The target is a YdeI/OmpD-associated family protein from Phenylobacterium sp.

Target sequence: MDTLFFPTPADFRRWLAEHHTSQTELSVGFWKVGSGKPSMTWPQSVDQALAHGWIDGVRHRIDEEAYRIRFTPRKASGIWSQVNLKRYVELDALGLIAPAGRAAYQAGKARSRQYSYEKPAEVFTAAELAQFQANAKAWAGF

Starting minibinder sequence: MSLAELTSAEAFKELFEEYMREQGDEDPEEQAEFYGAKFPDILENPNLSPGERFMLFMRNYLRLQAEEEEAEQ

All structures and binding effects described here were computed rather than measured.

The first mutant, L15F/E68D, was predicted to bind tighter than the starting design. In binder helix 1, F15 lay against target W139 as the leucine had, now offering an aromatic partner. In helix 3, the shorter D68 kept the hydrogen bond to target H60 and the salt bridge to R70, though it packed less extensively. Binder L62 also reached target F132. Either replacement could have supplied the gain, and both were carried forward into the current lead.

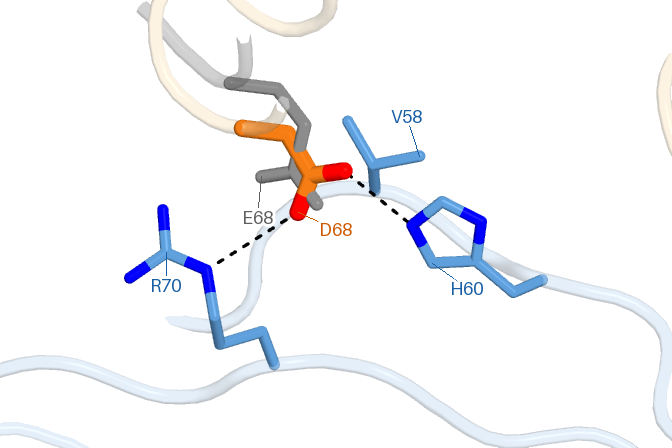
E68D beside target V58, H60 and R70, with the old side chain in gray, the new one in orange and target residues in blue. Dashes in these pictures mark polar contacts in a single prediction; the description keeps to bonds found in a majority of the models.

For binding to the target, M1L/Q31M/F54L/L56I was predicted to be neutral. In helix 2, M31 traded a hydrogen bond to the backbone of target R59 for packing against that residue. In helix 3, position 54 switched from target F132 to F142, another hydrophobic partner. Position 1 only grazed the target, and position 56 had no lasting contact either way. The current lead stayed.

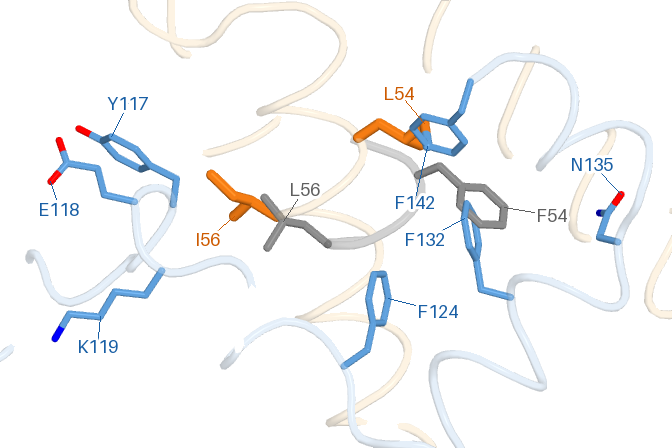
F54L and L56I near target Y117, F124, F132 and F142.

The binder with E18R/D41E was expected to bind about as avidly as the current lead. R18, in helix 1, merely brushed target G141. In helix 2, the longer E41 kept the contacts with target S81 and Q82 and added packing and hydrogen bonds with V83 and Y117. These extra contacts brought no evident benefit, and neither replacement was kept.

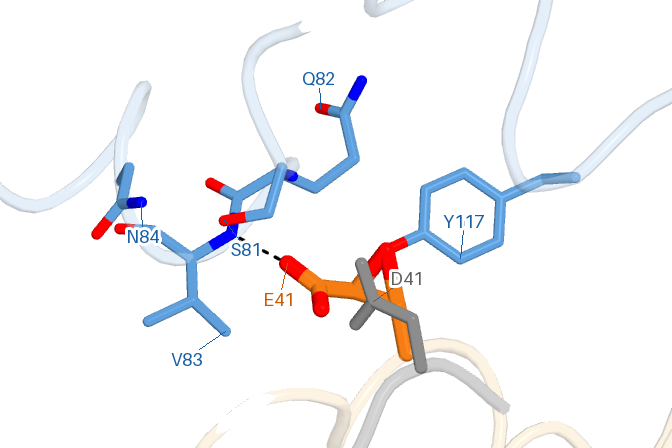
D41E with target S81, Q82, V83 and Y117.

Introducing F34L/I42V, both in helix 2, sharply lowered the predicted affinity. Binder F34 had nestled among target W42, R59 and I69, and leucine no longer reached I69. Position 42 had no stable contact before or after, so the missing ring seemed the likelier cause. The binder's own R59 also lost its bonds to target V123 and E128. The mutant was dropped.

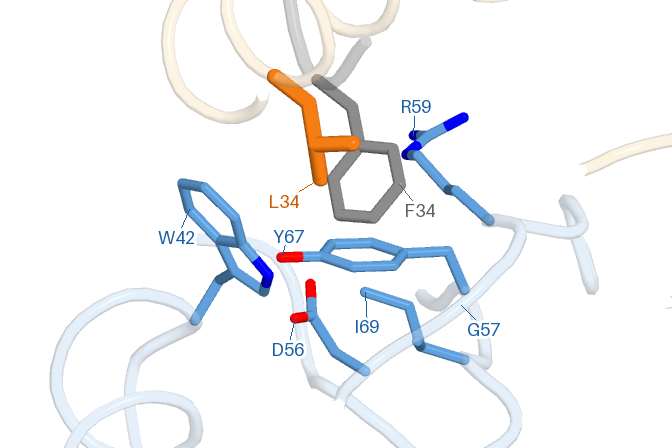
F34L among target W42, R59 and I69.

Y19Q/E67W was modelled as a weaker binder than the current lead and was also set aside. In helix 1, Y19 had rested on target N135, whereas glutamine lay against W139. In helix 3, W67 gave up a salt bridge to target K75 and packed on R70 and T72. Binder Q31 and R59 lost their polar links too, so the cost may have been spread across the interface.

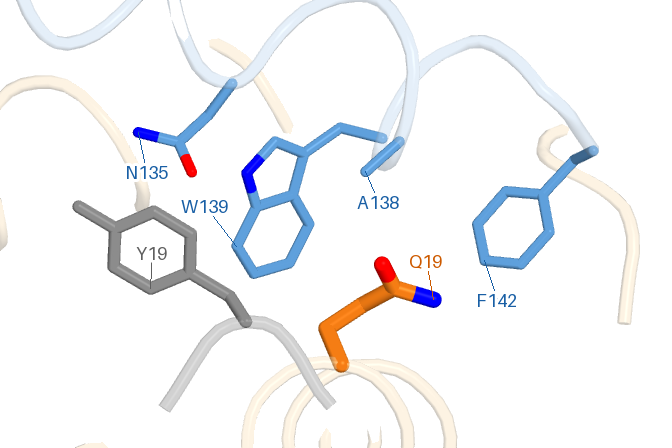
Y19Q near target N135, A138 and W139.

The F15L/E30I pair was predicted to be strongly detrimental and was not adopted. Restoring leucine at 15 exchanged contact with target W139 for the much smaller A138. In helix 2, I30 packed against target R59 but could not form the glutamate's salt bridges with K32 and R59. An aliphatic group may have suited this charged patch poorly, although the two replacements could not be separated.

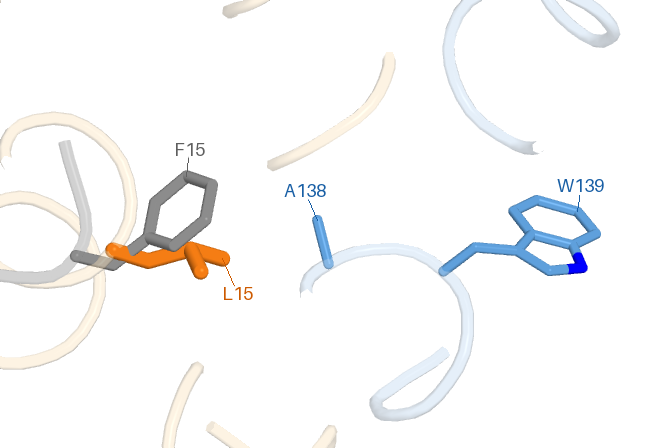
F15L beside target A138 and W139.

The L3I/Q65K mutant was expected to bind more avidly and became the current lead. In the N-terminal loop, I3 settled against target F142, where leucine had held no steady contact. In helix 3, K65 packed on target V58 just as glutamine had. A salt bridge also appeared between binder R63 and target E128. The new hydrophobic and ionic contacts were both plausible contributors.

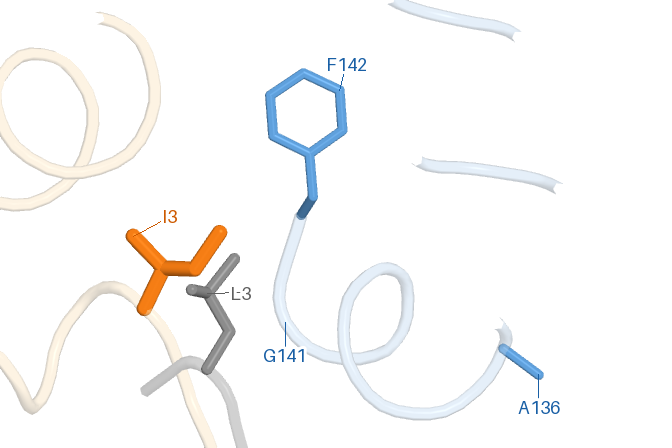
L3I near target A136, G141 and F142.

Introducing E22Y/K38F/L56F/L64Y cut the predicted affinity severely, and the complex could not be modelled reliably. In helix 2, K38 had made both a salt bridge and a backbone hydrogen bond with target D56, neither of which a phenyl ring can form. Binder E22, L56 and L64 had touched target K137, Y115 and G57/V58, respectively, so added bulk may also have interfered. None of the four was kept.

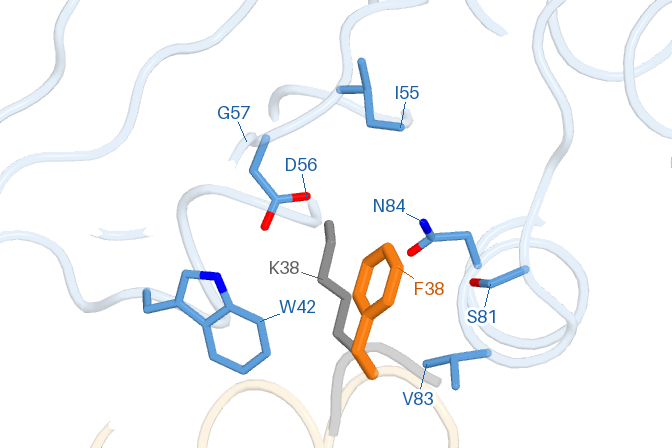
K38F with target W42, D56 and G57.

E26D/F34N/F54W/L62K was likewise predicted to bind far more weakly, with no trustworthy placement, and was discarded. It shortened the loop glutamate that paired with target R61, enlarged the ring against F142, and put a charge where L62 had met Q131 and F132. It also substituted a small amide for F34. That fitted a need for an aromatic ring beside target W42, without proving it.

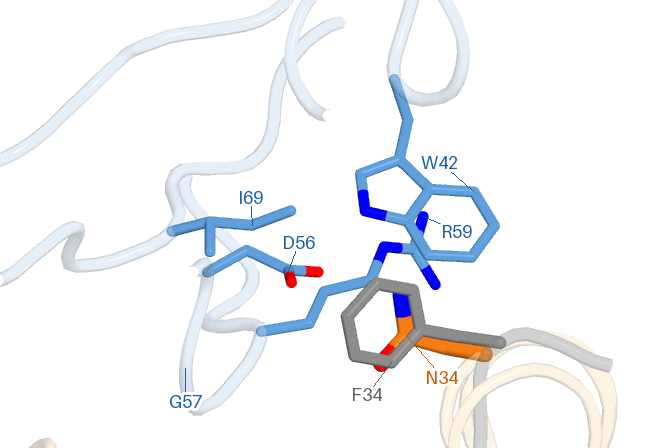
F34N near target W42, R59 and I69, with the mutant laid onto the earlier design's pose.

For binding, K38N/E52M was computed to be highly detrimental, leaving the current lead in place. N38 touched target W42 but lost both bonds to D56. In helix 3, M52 packed on target Y117 and P120 while giving up a salt bridge to K119. The new packing apparently could not make up for two lost charge pairs.

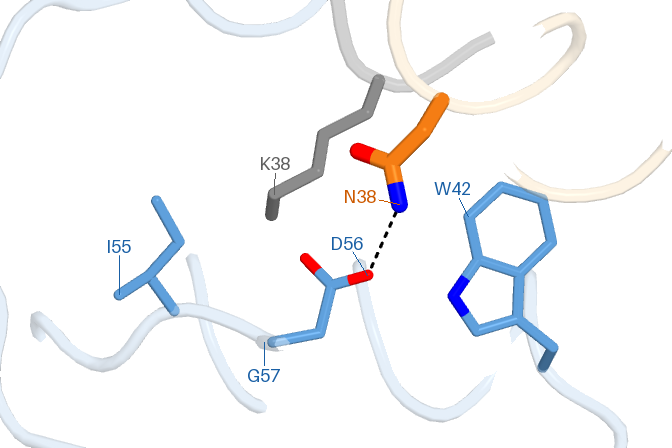
K38N beside target W42 and D56.

The binder with I3L/D68E, which restored two starting residues, was expected to match the current lead. L3 reached target F142 this time. E68 kept the hydrogen bond to target H60 and packed more broadly, but lacked the salt bridge to R70. This hinted that the earlier gains owed more to F15 and K65, although offsetting effects were possible. I3 and D68 were retained.

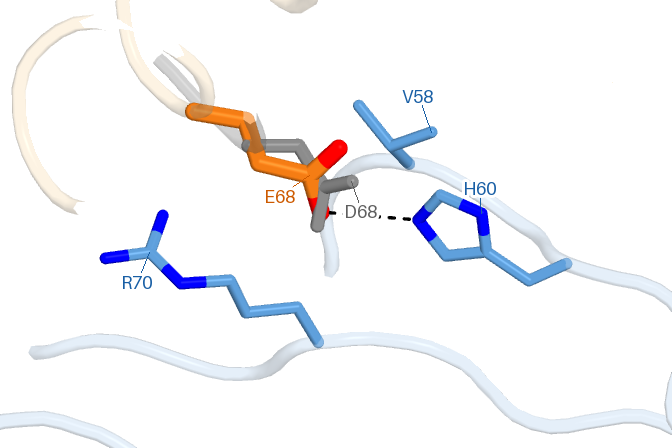
D68E with target V58, H60 and R70.

Introducing Q31Y/L62Q greatly lowered the predicted affinity, and neither replacement was carried on. Y31 actually added contacts, packing on target R59 and hydrogen bonding to the backbone of R59 and R61. Q62, however, withdrew from target Q131 and only skimmed F132, while binder Y35 lost its hydrogen bond and R63 its salt bridge. A polar group facing F132 was a plausible culprit, as was displacement by the larger Y31.

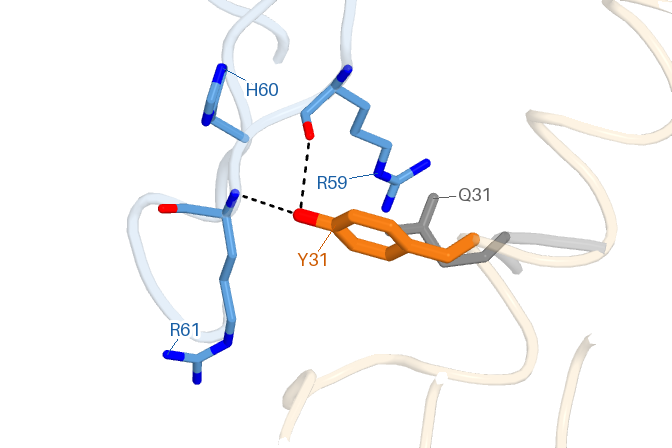
Q31Y beside target R59, H60 and R61.

E30Q/Y35W/P40S/M55L was predicted to bind tighter and took over as the current lead. Q30 lost the salt bridges to target K32 and R59 but packed on R59, so an acid there was evidently dispensable. W35 exchanged a backbone hydrogen bond to target R59 for packing on V58. S40 nearly let go of target V83, and L55, in helix 3, stayed on F124. The contacts did not readily explain the gain, though the broad indole on V58 or removal of a proline from helix 2 might have helped.

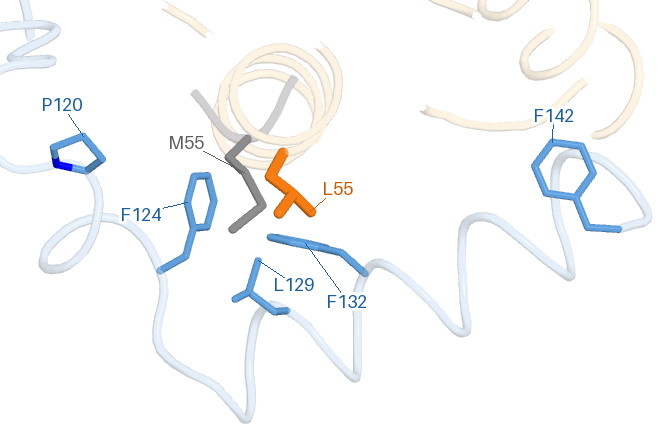
M55L near target P120, F124 and F132.

K38I/R63K was predicted to be very detrimental, gave no dependable model of the complex and was rejected. Lysine preserved the charge at 63, where arginine had lain against target I79. Isoleucine at 38 was the more drastic change, removing the amine that engaged target D56. Every mutant lacking K38 had now fared much worse, although each also carried other replacements.

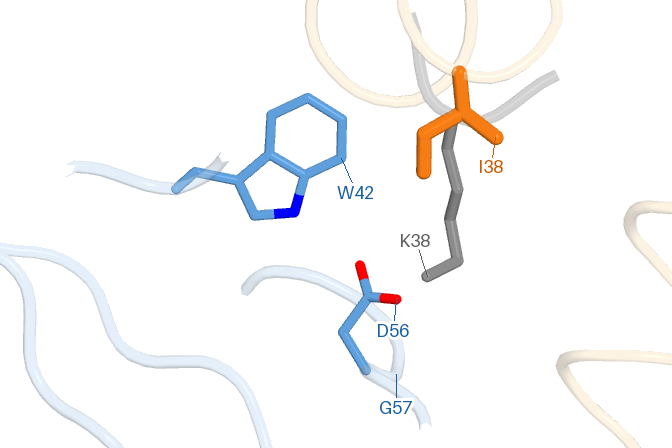
K38I with target W42, D56 and G57.

The S2K/Q31N binder was expected to bind as avidly as the current lead, which remained unchanged. K2, in the N-terminal loop, scarcely met target G141. The shorter N31 still hydrogen bonded to target R59, though no longer to its backbone. Elsewhere, binder E22 gained a salt bridge to target K137 as E26 lost one to R61, perhaps an even trade.

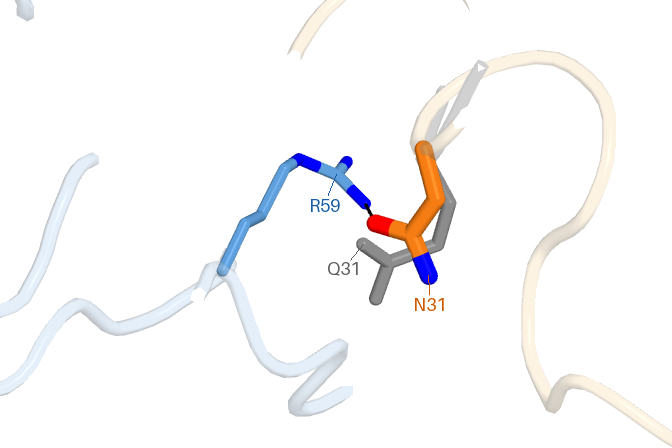
Q31N beside target R59.

Introducing L55H/R63M, both in helix 3, left the predicted affinity about the same. H55 kept target F124, added packing on E122 and V123, and hydrogen bonded to the E122 backbone. M63 lost the contact with target I79. Either these effects cancelled or both positions were forgiving, and the mutant was not taken forward.

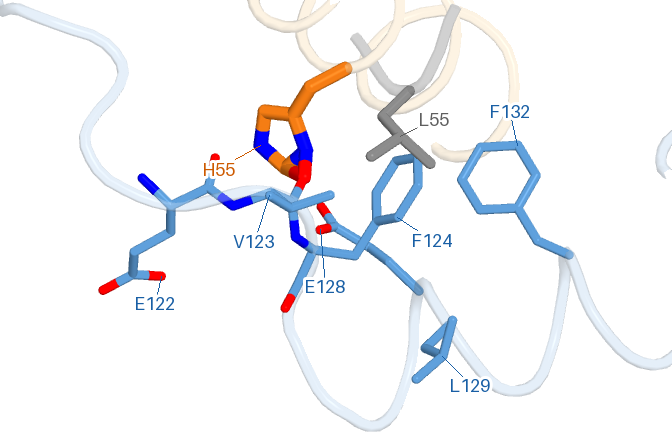
L55H with target E122, V123 and F124.

R59Y/D68K was modelled as binding far more weakly, and in a different orientation, so it was dropped. Binder R59, in helix 3, had packed on target V123 and F124, hydrogen bonded to the V123 backbone and paired with E128. Tyrosine held none of these contacts. K68 left target V58, H60 and R70 and just brushed Y117. Losing one charge pair and reversing the charge that faced R70 probably unseated the helix.

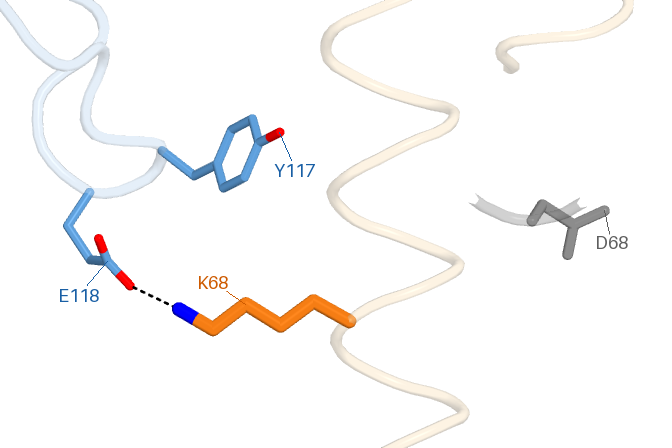
D68K near target Y117 and E118, with the old binder laid onto the new pose.

Q30W/A37F/K65Y/E72R was predicted to be severely detrimental, yielded no convincing complex and was not kept. Large rings replaced the binder residues beside target R59, W42 and V58, and the small A37 may have left little room against W42. At the end of helix 3, E72R also put a positive charge where glutamate had paired with target R68 and R70. Crowding and repulsion were both reasonable explanations.

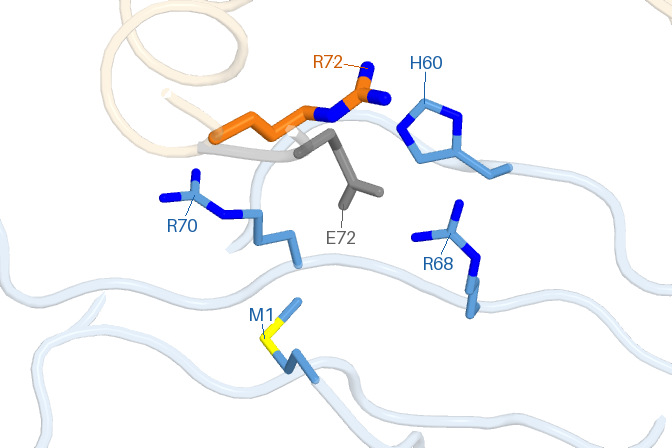
E72R near target H60, R68 and R70.

The best design overall combined L3I/L15F/E30Q/Y35W/P40S/M55L/Q65K/E68D. It was predicted to bind far better than the starting design, with a confidently modelled interface.

Final sequence: MSIAELTSAEAFKEFFEEYMREQGDEDPEQQAEFWGAKFSDILENPNLSPGERFLLFMRNYLRLKAEDEEAEQ

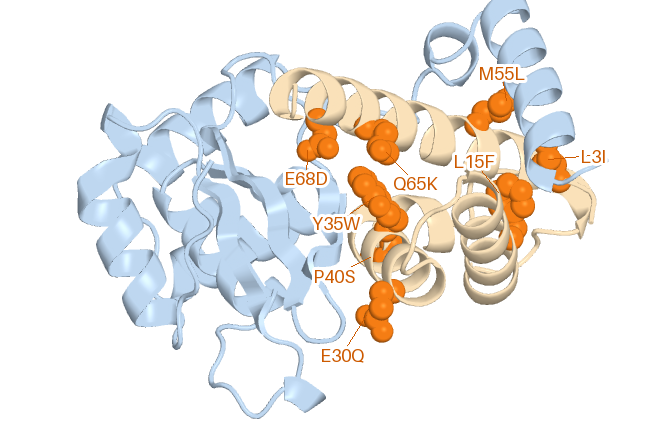
The final complex, with the target in pale blue, the binder in pale orange and side chains that differ from the start as orange spheres.

Since replacements were always made in groups, the preferences at single positions remain inferences. On binder helix 2, the predictions favor an aromatic F34 among target W42, R59 and I69, a lysine at 38 to engage D56, and probably a small residue at 37. On helix 3, they favor an arginine at 59 for target V123 and E128, a hydrophobic residue at 62 near F132, and acids at 68 and 72 facing H60, R68 and R70. Either aspartate or glutamate served at 68, and aromatic residues at 15 and 19 appeared to suit the region around target W139.

Binder positions 31, 41 and 55 accepted some alternatives, but extra contacts alone did not improve predicted binding. The predictions argue against removing the ring at 34 or the charges at 38 and 59, making 62 polar, presenting positive charges to target R68 and R70, or adding several bulky rings to the interface at once.